The target is RNA pyrophosphohydrolase from Campylobacterota.

Target sequence: MKNLGKSKEKRYRPNVAAIILSSKYPEKVEFFIASRSDIKDAWQFPQGGIDEGETPRQALFRELKEEIGTDEVEIVAEFPEWVSYDFPEVIAKKMYPFDGQRQKYFLVRLKPGARINLETEEPEFQHYTFVPYKKIFDYITYFKRPVYKRVLNYFRKKGYL

Starting nanobody binder, numbered sequentially along the chain: DVQLVESGGGLVQPGGSLRLSCAASGFTVSPLWMGWFRQAPGKEREFIGSILIVDNKAFYAVSEKGRFTISRDNSKNTLYLQMNSLRPEDTAVYYCAAKVLLSDGEETYWGQGTLVTVSS

All structures and binding outcomes below come from computation, and none has been measured.

## Round 1: L32I

What happens when L32I moves the branch point of a side chain in the binder's CDR1 loop?

Result: Predicted binding is essentially unchanged. Leu32 rests against target Tyr160 and Leu161, whereas isoleucine keeps only Leu161, so the tyrosine contact appears dispensable at this position. The starting sequence remains the working design.

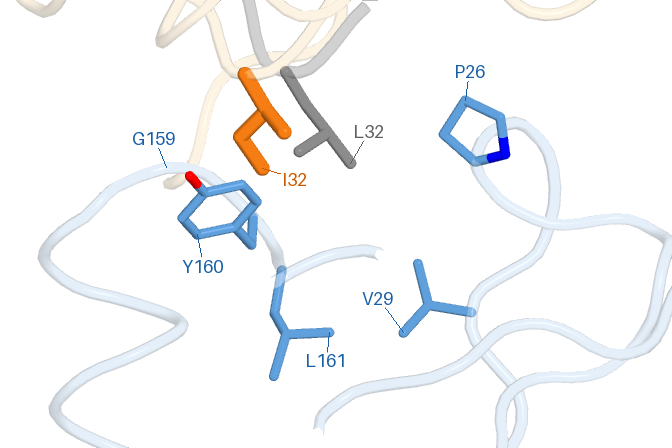
L32I is shown with target Pro26, Val29, Gly159, Tyr160 and Leu161, with the old side chain gray, the new one orange and target residues blue. Here and below, any dashes link polar atoms that lie close in one sampled model; only those that persist from model to model count as bonds in the text.

## Round 2: S50M

How does the binder respond to S50M, which puts a long, flexible methionine in CDR2?

Result: The mutation is predicted to be harmless but no help, and Ser50 stays. Serine only grazes target Pro26, while methionine packs against Pro26 and Glu27, and binder Lys57 gains a salt bridge to target Glu74. Losses elsewhere may offset this: binder Trp33 and Phe37 stop packing against target Glu27, and binder Val62 loses target Pro112.

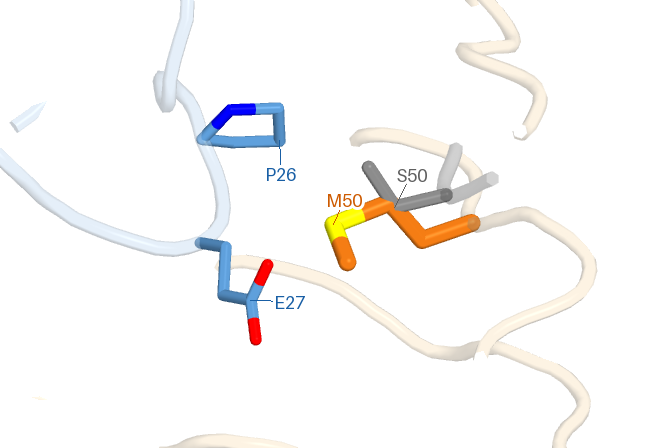
S50M is shown beside target Pro26 and Glu27.

## Round 3: F59I

What does F59I do by trading an aromatic ring in CDR2 for a branched aliphatic group?

Result: The variant is predicted to bind worse and is dropped. Phe59 lies against target Tyr25, Pro26, Val76 and Arg109, spanning separate stretches of the chain. Isoleucine probably cannot cover the same surface, though the variant cannot be placed reliably enough to check.

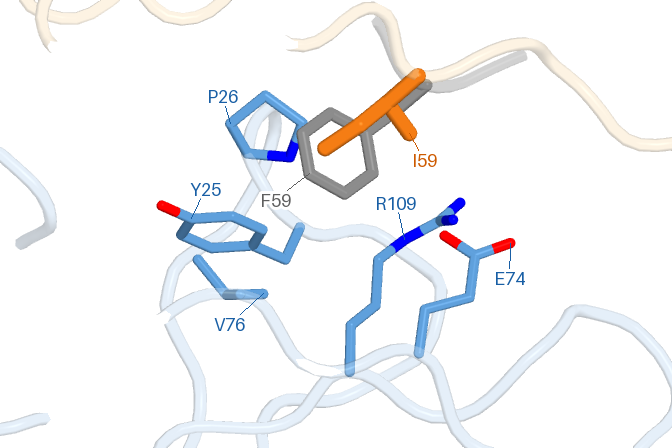
F59I appears with target Tyr25, Pro26, Glu74, Val76 and Arg109.

## Round 4: L52I

Does branching matter in L52I, a CDR2 mutation that preserves size and hydrophobicity?

Result: Predicted binding stays about level, and Leu52 is retained. Leucine packs against target Tyr25, Pro26 and Tyr160, while isoleucine merely brushes Tyr25, Gly159 and Tyr160. The contacts do not explain why the looser fit costs so little.

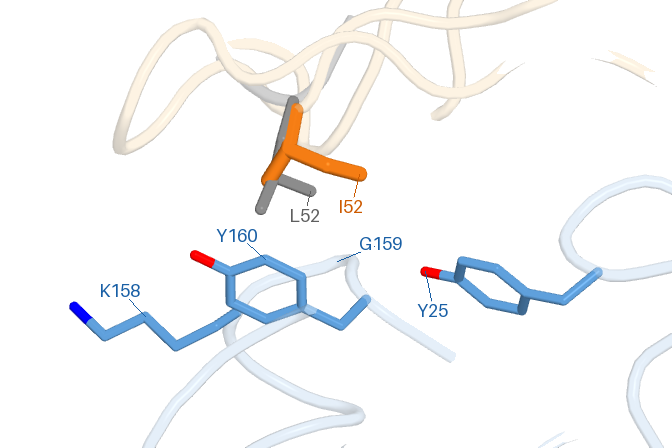
L52I is shown with target Tyr25, Lys158, Gly159 and Tyr160, with the old binder laid onto the new pose.

## Round 5: W33L

What follows when W33L replaces a CDR1 tryptophan with leucine?

Result: Predicted binding is reduced, so Trp33 stays. It hydrogen-bonds to the backbone of target Pro26 and packs against Pro26 and Glu27. The variant has no dependable modelled placement, but leucine's side chain lacks both the broad ring and a hydrogen-bond donor, and either could matter.

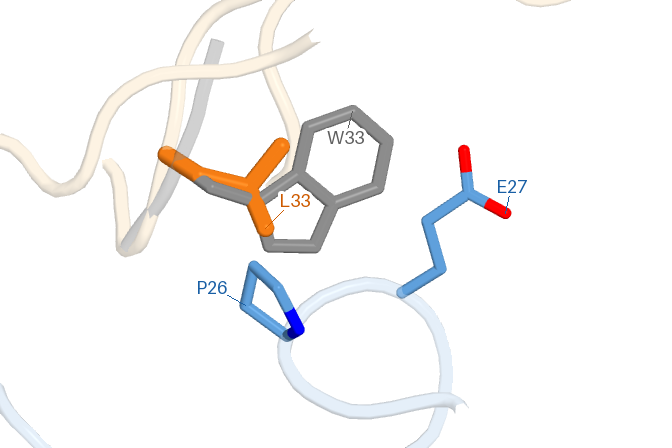
W33L is drawn next to target Pro26 and Glu27.

## Round 6: F59L

How does leucine fare in place of the CDR2 phenylalanine, in F59L?

Result: This variant is far inferior by the score and is rejected. Its position on the target is uncertain. Since neither leucine nor isoleucine can replace the ring against target Tyr25, Pro26, Val76 and Arg109, hydrophobicity alone seems insufficient here.

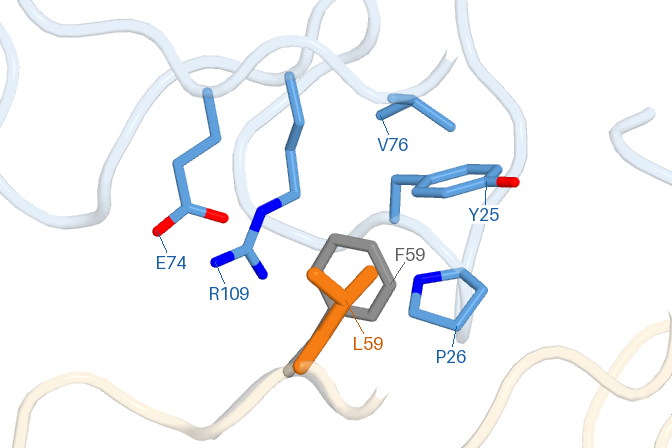
F59L is shown among target Tyr25, Pro26, Glu74, Val76 and Arg109.

## Round 7: D55F

What is the effect of D55F, which turns a small acidic CDR2 residue into a large aromatic one?

Result: The mutation is predicted to be very harmful and is discarded. Asp55 makes only glancing contact with target Val76 and Tyr160, and the variant yields no trustworthy bound structure. Such light contacts do not account for the loss, though aspartate may support the loop's shape or suit a partly exposed site.

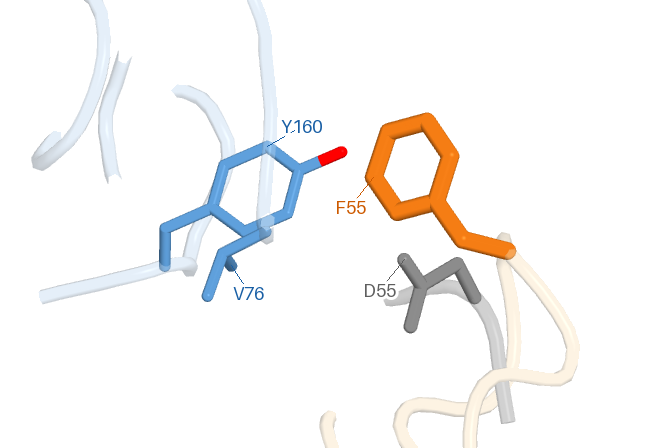
D55F appears beside target Val76 and Tyr160.

## Round 8: L32N

What happens when L32N brings a polar amide into CDR1?

Result: There is little change in predicted binding, and the mutation is not kept. Asparagine contacts target Gly159 in place of Tyr160 and Leu161. Other shifts may balance out: binder Ser50 and Phe59 gain packing with target Pro26 and Glu74, respectively, while binder Val54 loses target Gly159 and binder Lys99 loses its hydrogen bond to the target's Glu27 backbone.

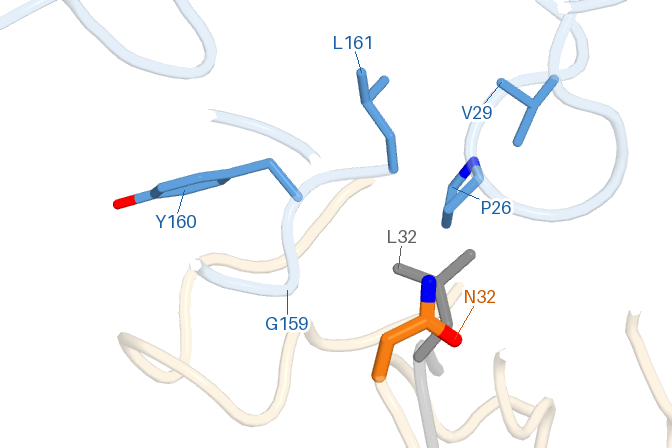
L32N is shown with target Pro26, Val29, Gly159, Tyr160 and Leu161.

## Round 9: L32F

How does an aromatic ring fare at the same CDR1 position, in L32F?

Result: The variant is predicted to bind better and becomes the working design. Phenylalanine keeps leucine's contacts with target Tyr160 and Leu161 and adds Pro26, Val29 and Gly159. The larger nonpolar side chain plausibly fills space between the target's Pro26 loop and the end of its chain.

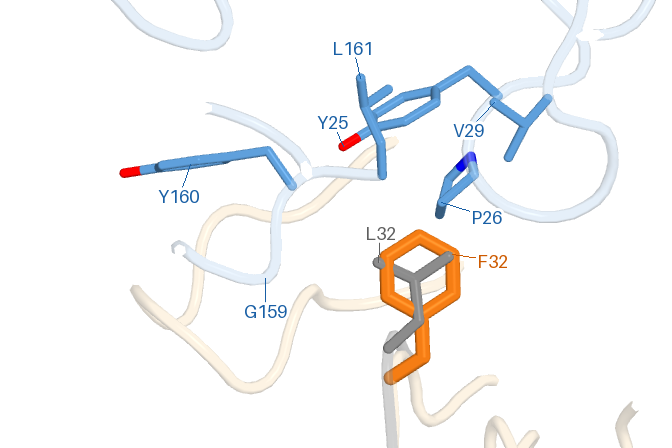
L32F is drawn with target Tyr25, Pro26, Val29, Gly159, Tyr160 and Leu161.

## Round 10: S50V

With binder Phe32 in place, what does the small hydrophobic substitution S50V do in CDR2?

Result: It is predicted to be neutral, so serine remains. Ser50 already packs against target Pro26 in this design, and valine does the same. Binder Lys57 exchanges its hydrogen bond to the target's Ile75 backbone for a salt bridge with Glu74, apparently an even trade.

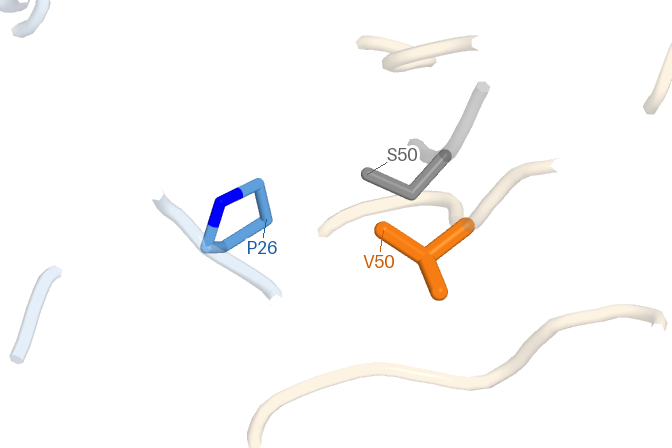
S50V is shown next to target Pro26.

## Round 11: F59R

What comes of F59R, which places a long, positively charged side chain in CDR2?

Result: Predicted binding is sharply reduced, and Phe59 is kept. In the working design, its ring contacts target Tyr25, Pro26, Glu74, Val76 and Arg109. No reliable arrangement emerges for the variant. Loss of the ring is the likely cause, as with isoleucine and leucine, and repulsion from target Arg109 could add to it.

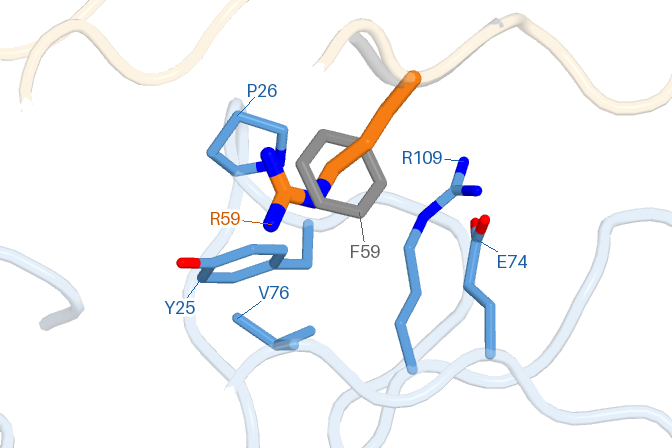
F59R is laid onto the earlier design's pose, with target Tyr25, Pro26, Glu74, Val76 and Arg109.

## Round 12: F32M

What changes when F32M swaps the CDR1 phenylalanine for a flexible nonpolar chain?

Result: The two are comparable by the score, and Phe32 stays. The ring contacts target Pro26, Val29, Gly159, Tyr160 and Leu161, while methionine meets Tyr25 and Leu161. Binder Val54 also loses target Gly159. The ring's particular contacts thus seem unnecessary, perhaps because methionine spans the same two target segments.

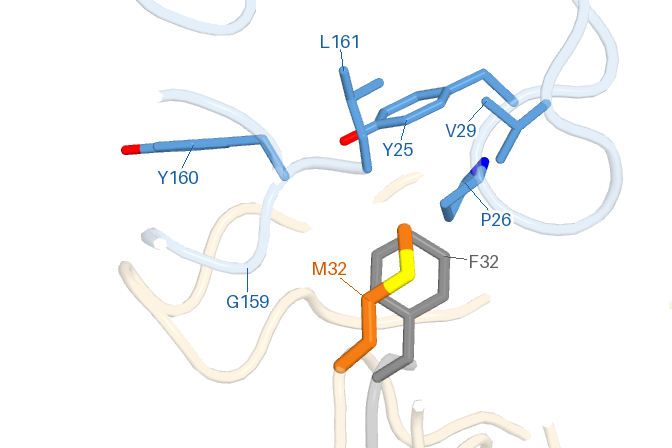
F32M appears with target Tyr25, Pro26, Val29, Gly159, Tyr160 and Leu161.

## Round 13: D55F

How does D55F in CDR2 behave now that the binder carries Phe32?

Result: The variant is again predicted to bind much worse and is set aside. Aspartate still only skims target Val76 and Tyr160, and the variant's placement is again unresolved. The repeat suggests that the penalty is independent of the CDR1 mutation.

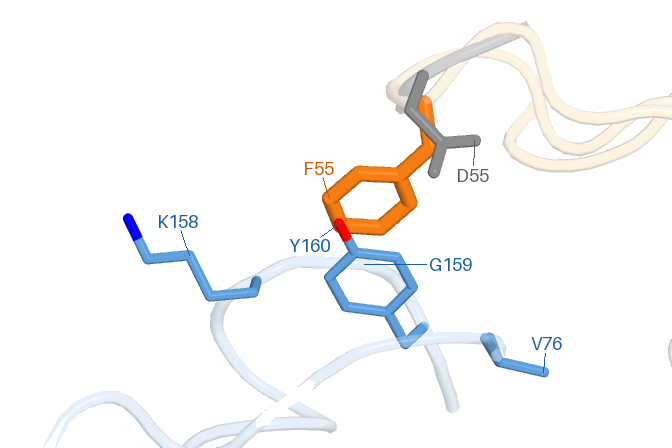
D55F is laid onto the earlier design's pose, with target Val76, Lys158, Gly159 and Tyr160.

## Round 14: K57H

What does K57H do by replacing a CDR2 lysine with the shorter histidine?

Result: Predicted binding holds roughly steady, so Lys57 remains. Its hydrogen bond to the backbone of target Ile75 gives way to a faint histidine contact with Glu74. Binder Asp55 gains a hydrogen bond to target Tyr160, which may compensate, while binder Phe37 loses target Glu27.

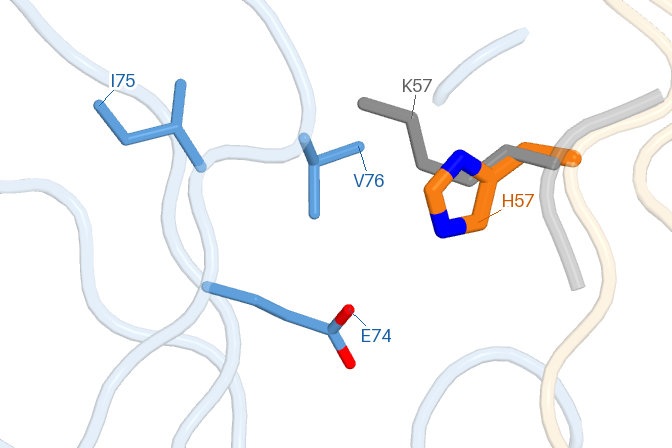
K57H is shown beside target Glu74, Ile75 and Val76.

## Round 15: D55I

How does D55I fare, with a branched hydrophobic residue replacing the CDR2 aspartate?

Result: The mutation is predicted to be harmful and is not adopted. Isoleucine packs against target Gly159 and Tyr160, where aspartate only brushed Val76 and Tyr160. However, binder Phe32 loses target Pro26 and Gly159, and binder Leu52 loses target Tyr25. Hydrophobic bulk here may disturb neighbouring packing, which would also fit D55F.

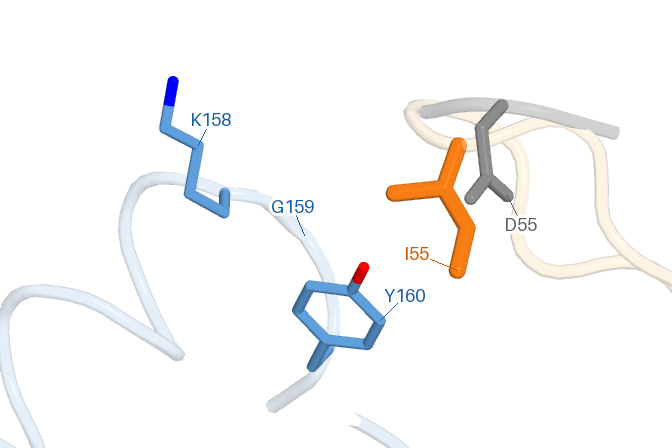
D55I is shown with target Lys158, Gly159 and Tyr160, with the old binder laid onto the new pose.

## Round 16: L101V

What happens when L101V shortens a hydrophobic side chain in CDR3?

Result: Predicted binding is improved, and L32F/L101V becomes the working design. Leu101 only grazes target Leu161 at this stage, and valine has no consistent target contact. The contacts leave the gain unexplained, although an effect on the loop's conformation is possible.

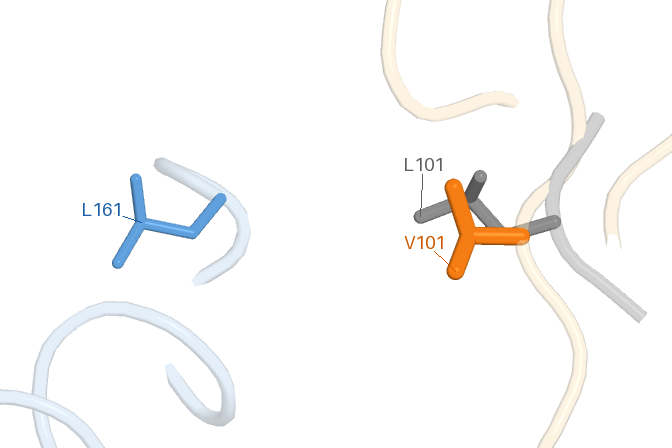
L101V is drawn with target Leu161.

## Round 17: F32M

How does F32M in CDR1 perform alongside binder Val101?

Result: Once more it is predicted to make little difference, and Phe32 is retained. Methionine packs against target Tyr25, Tyr160 and Leu161, giving up the ring's contacts with Pro26, Val29 and Gly159. Binder Phe59 also loses target Val76. As before, reaching both target segments may be enough.

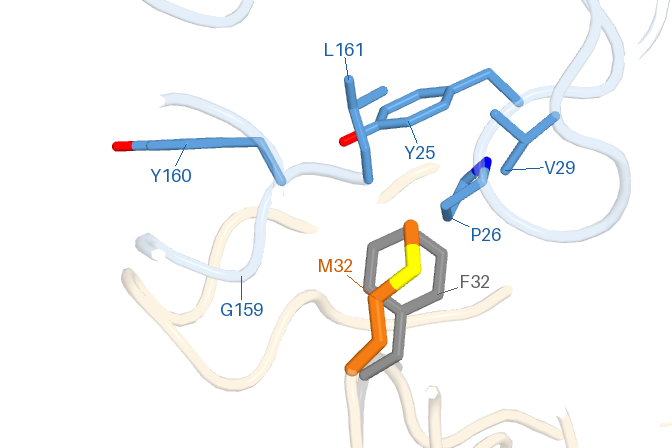
F32M is shown among target Tyr25, Pro26, Val29, Gly159, Tyr160 and Leu161.

## Round 18: K57Q

What is the effect of K57Q, which exchanges a positive charge in CDR2 for a neutral amide?

Result: The variant is superior by the score, and the mutation joins the working design. Glutamine hydrogen-bonds to the target backbone at Val76, whereas lysine did so at Ile75. Binder Asp55 gains both a hydrogen bond and packing with target Tyr160, while binder Phe59 loses target Glu74. The Asp55 bond also appeared with K57H without a gain, so glutamine's fit to the strand or the added packing probably contributes.

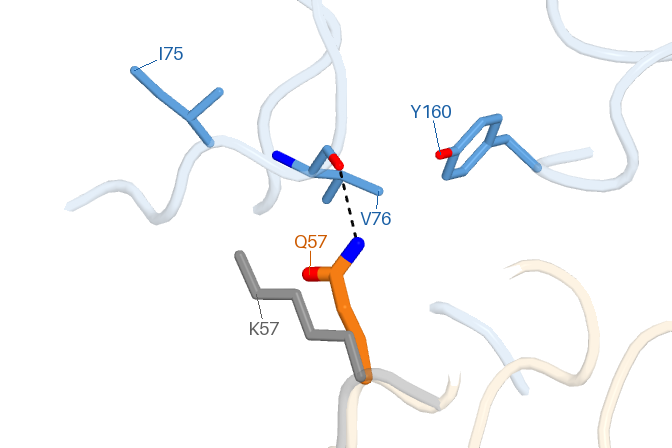
K57Q appears beside target Ile75, Val76 and Tyr160.

## What this target wants from a binder

The best design overall is L32F/K57Q/L101V. It is predicted to bind far better than the start, with moderate confidence in the modelled interface.

Final sequence: DVQLVESGGGLVQPGGSLRLSCAASGFTVSPFWMGWFRQAPGKEREFIGSILIVDNQAFYAVSEKGRFTISRDNSKNTLYLQMNSLRPEDTAVYYCAAKVVLSDGEETYWGQGTLVTVSS

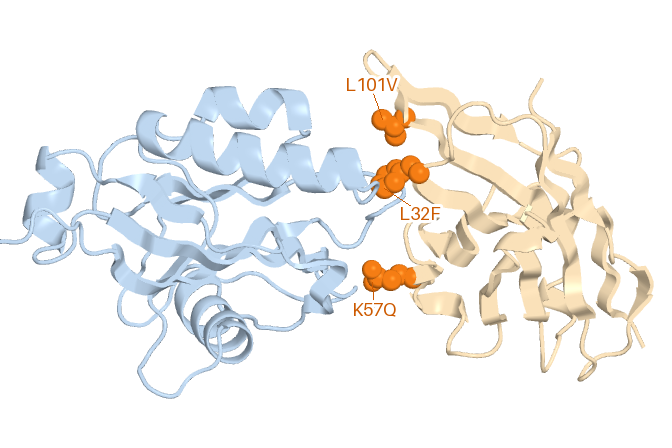
The whole final complex is shown with the target pale blue, the binder pale orange and the side chains that differ from the start as orange spheres.

The predictions favor aromatic binder residues around the target's Pro26 loop. Binder Phe59 links that loop to target Val76 and Arg109, and binder Trp33 combines packing with a hydrogen bond to the Pro26 backbone. Binder position 32 is more tolerant, but does best with phenylalanine or methionine reaching from that loop to target Leu161.

Binder Leu52 and Val54 add nonpolar packing around target Tyr160, and framework residues Phe47 and Val62 meet target Glu27 and Pro112, respectively. Of these binder positions, only 52 is varied, and it accepts isoleucine.

Polar side chains are favored at binder positions 55 and 57: aspartate beside target Tyr160, and glutamine bonding to the target's Val76 backbone. Valine is preferred to leucine at binder position 101 despite making no lasting contact, and enlarging binder Ser50 brings no predicted benefit. The predictions argue against aliphatic or positively charged replacements for Phe59, leucine in place of Trp33, and bulky hydrophobic residues in place of Asp55.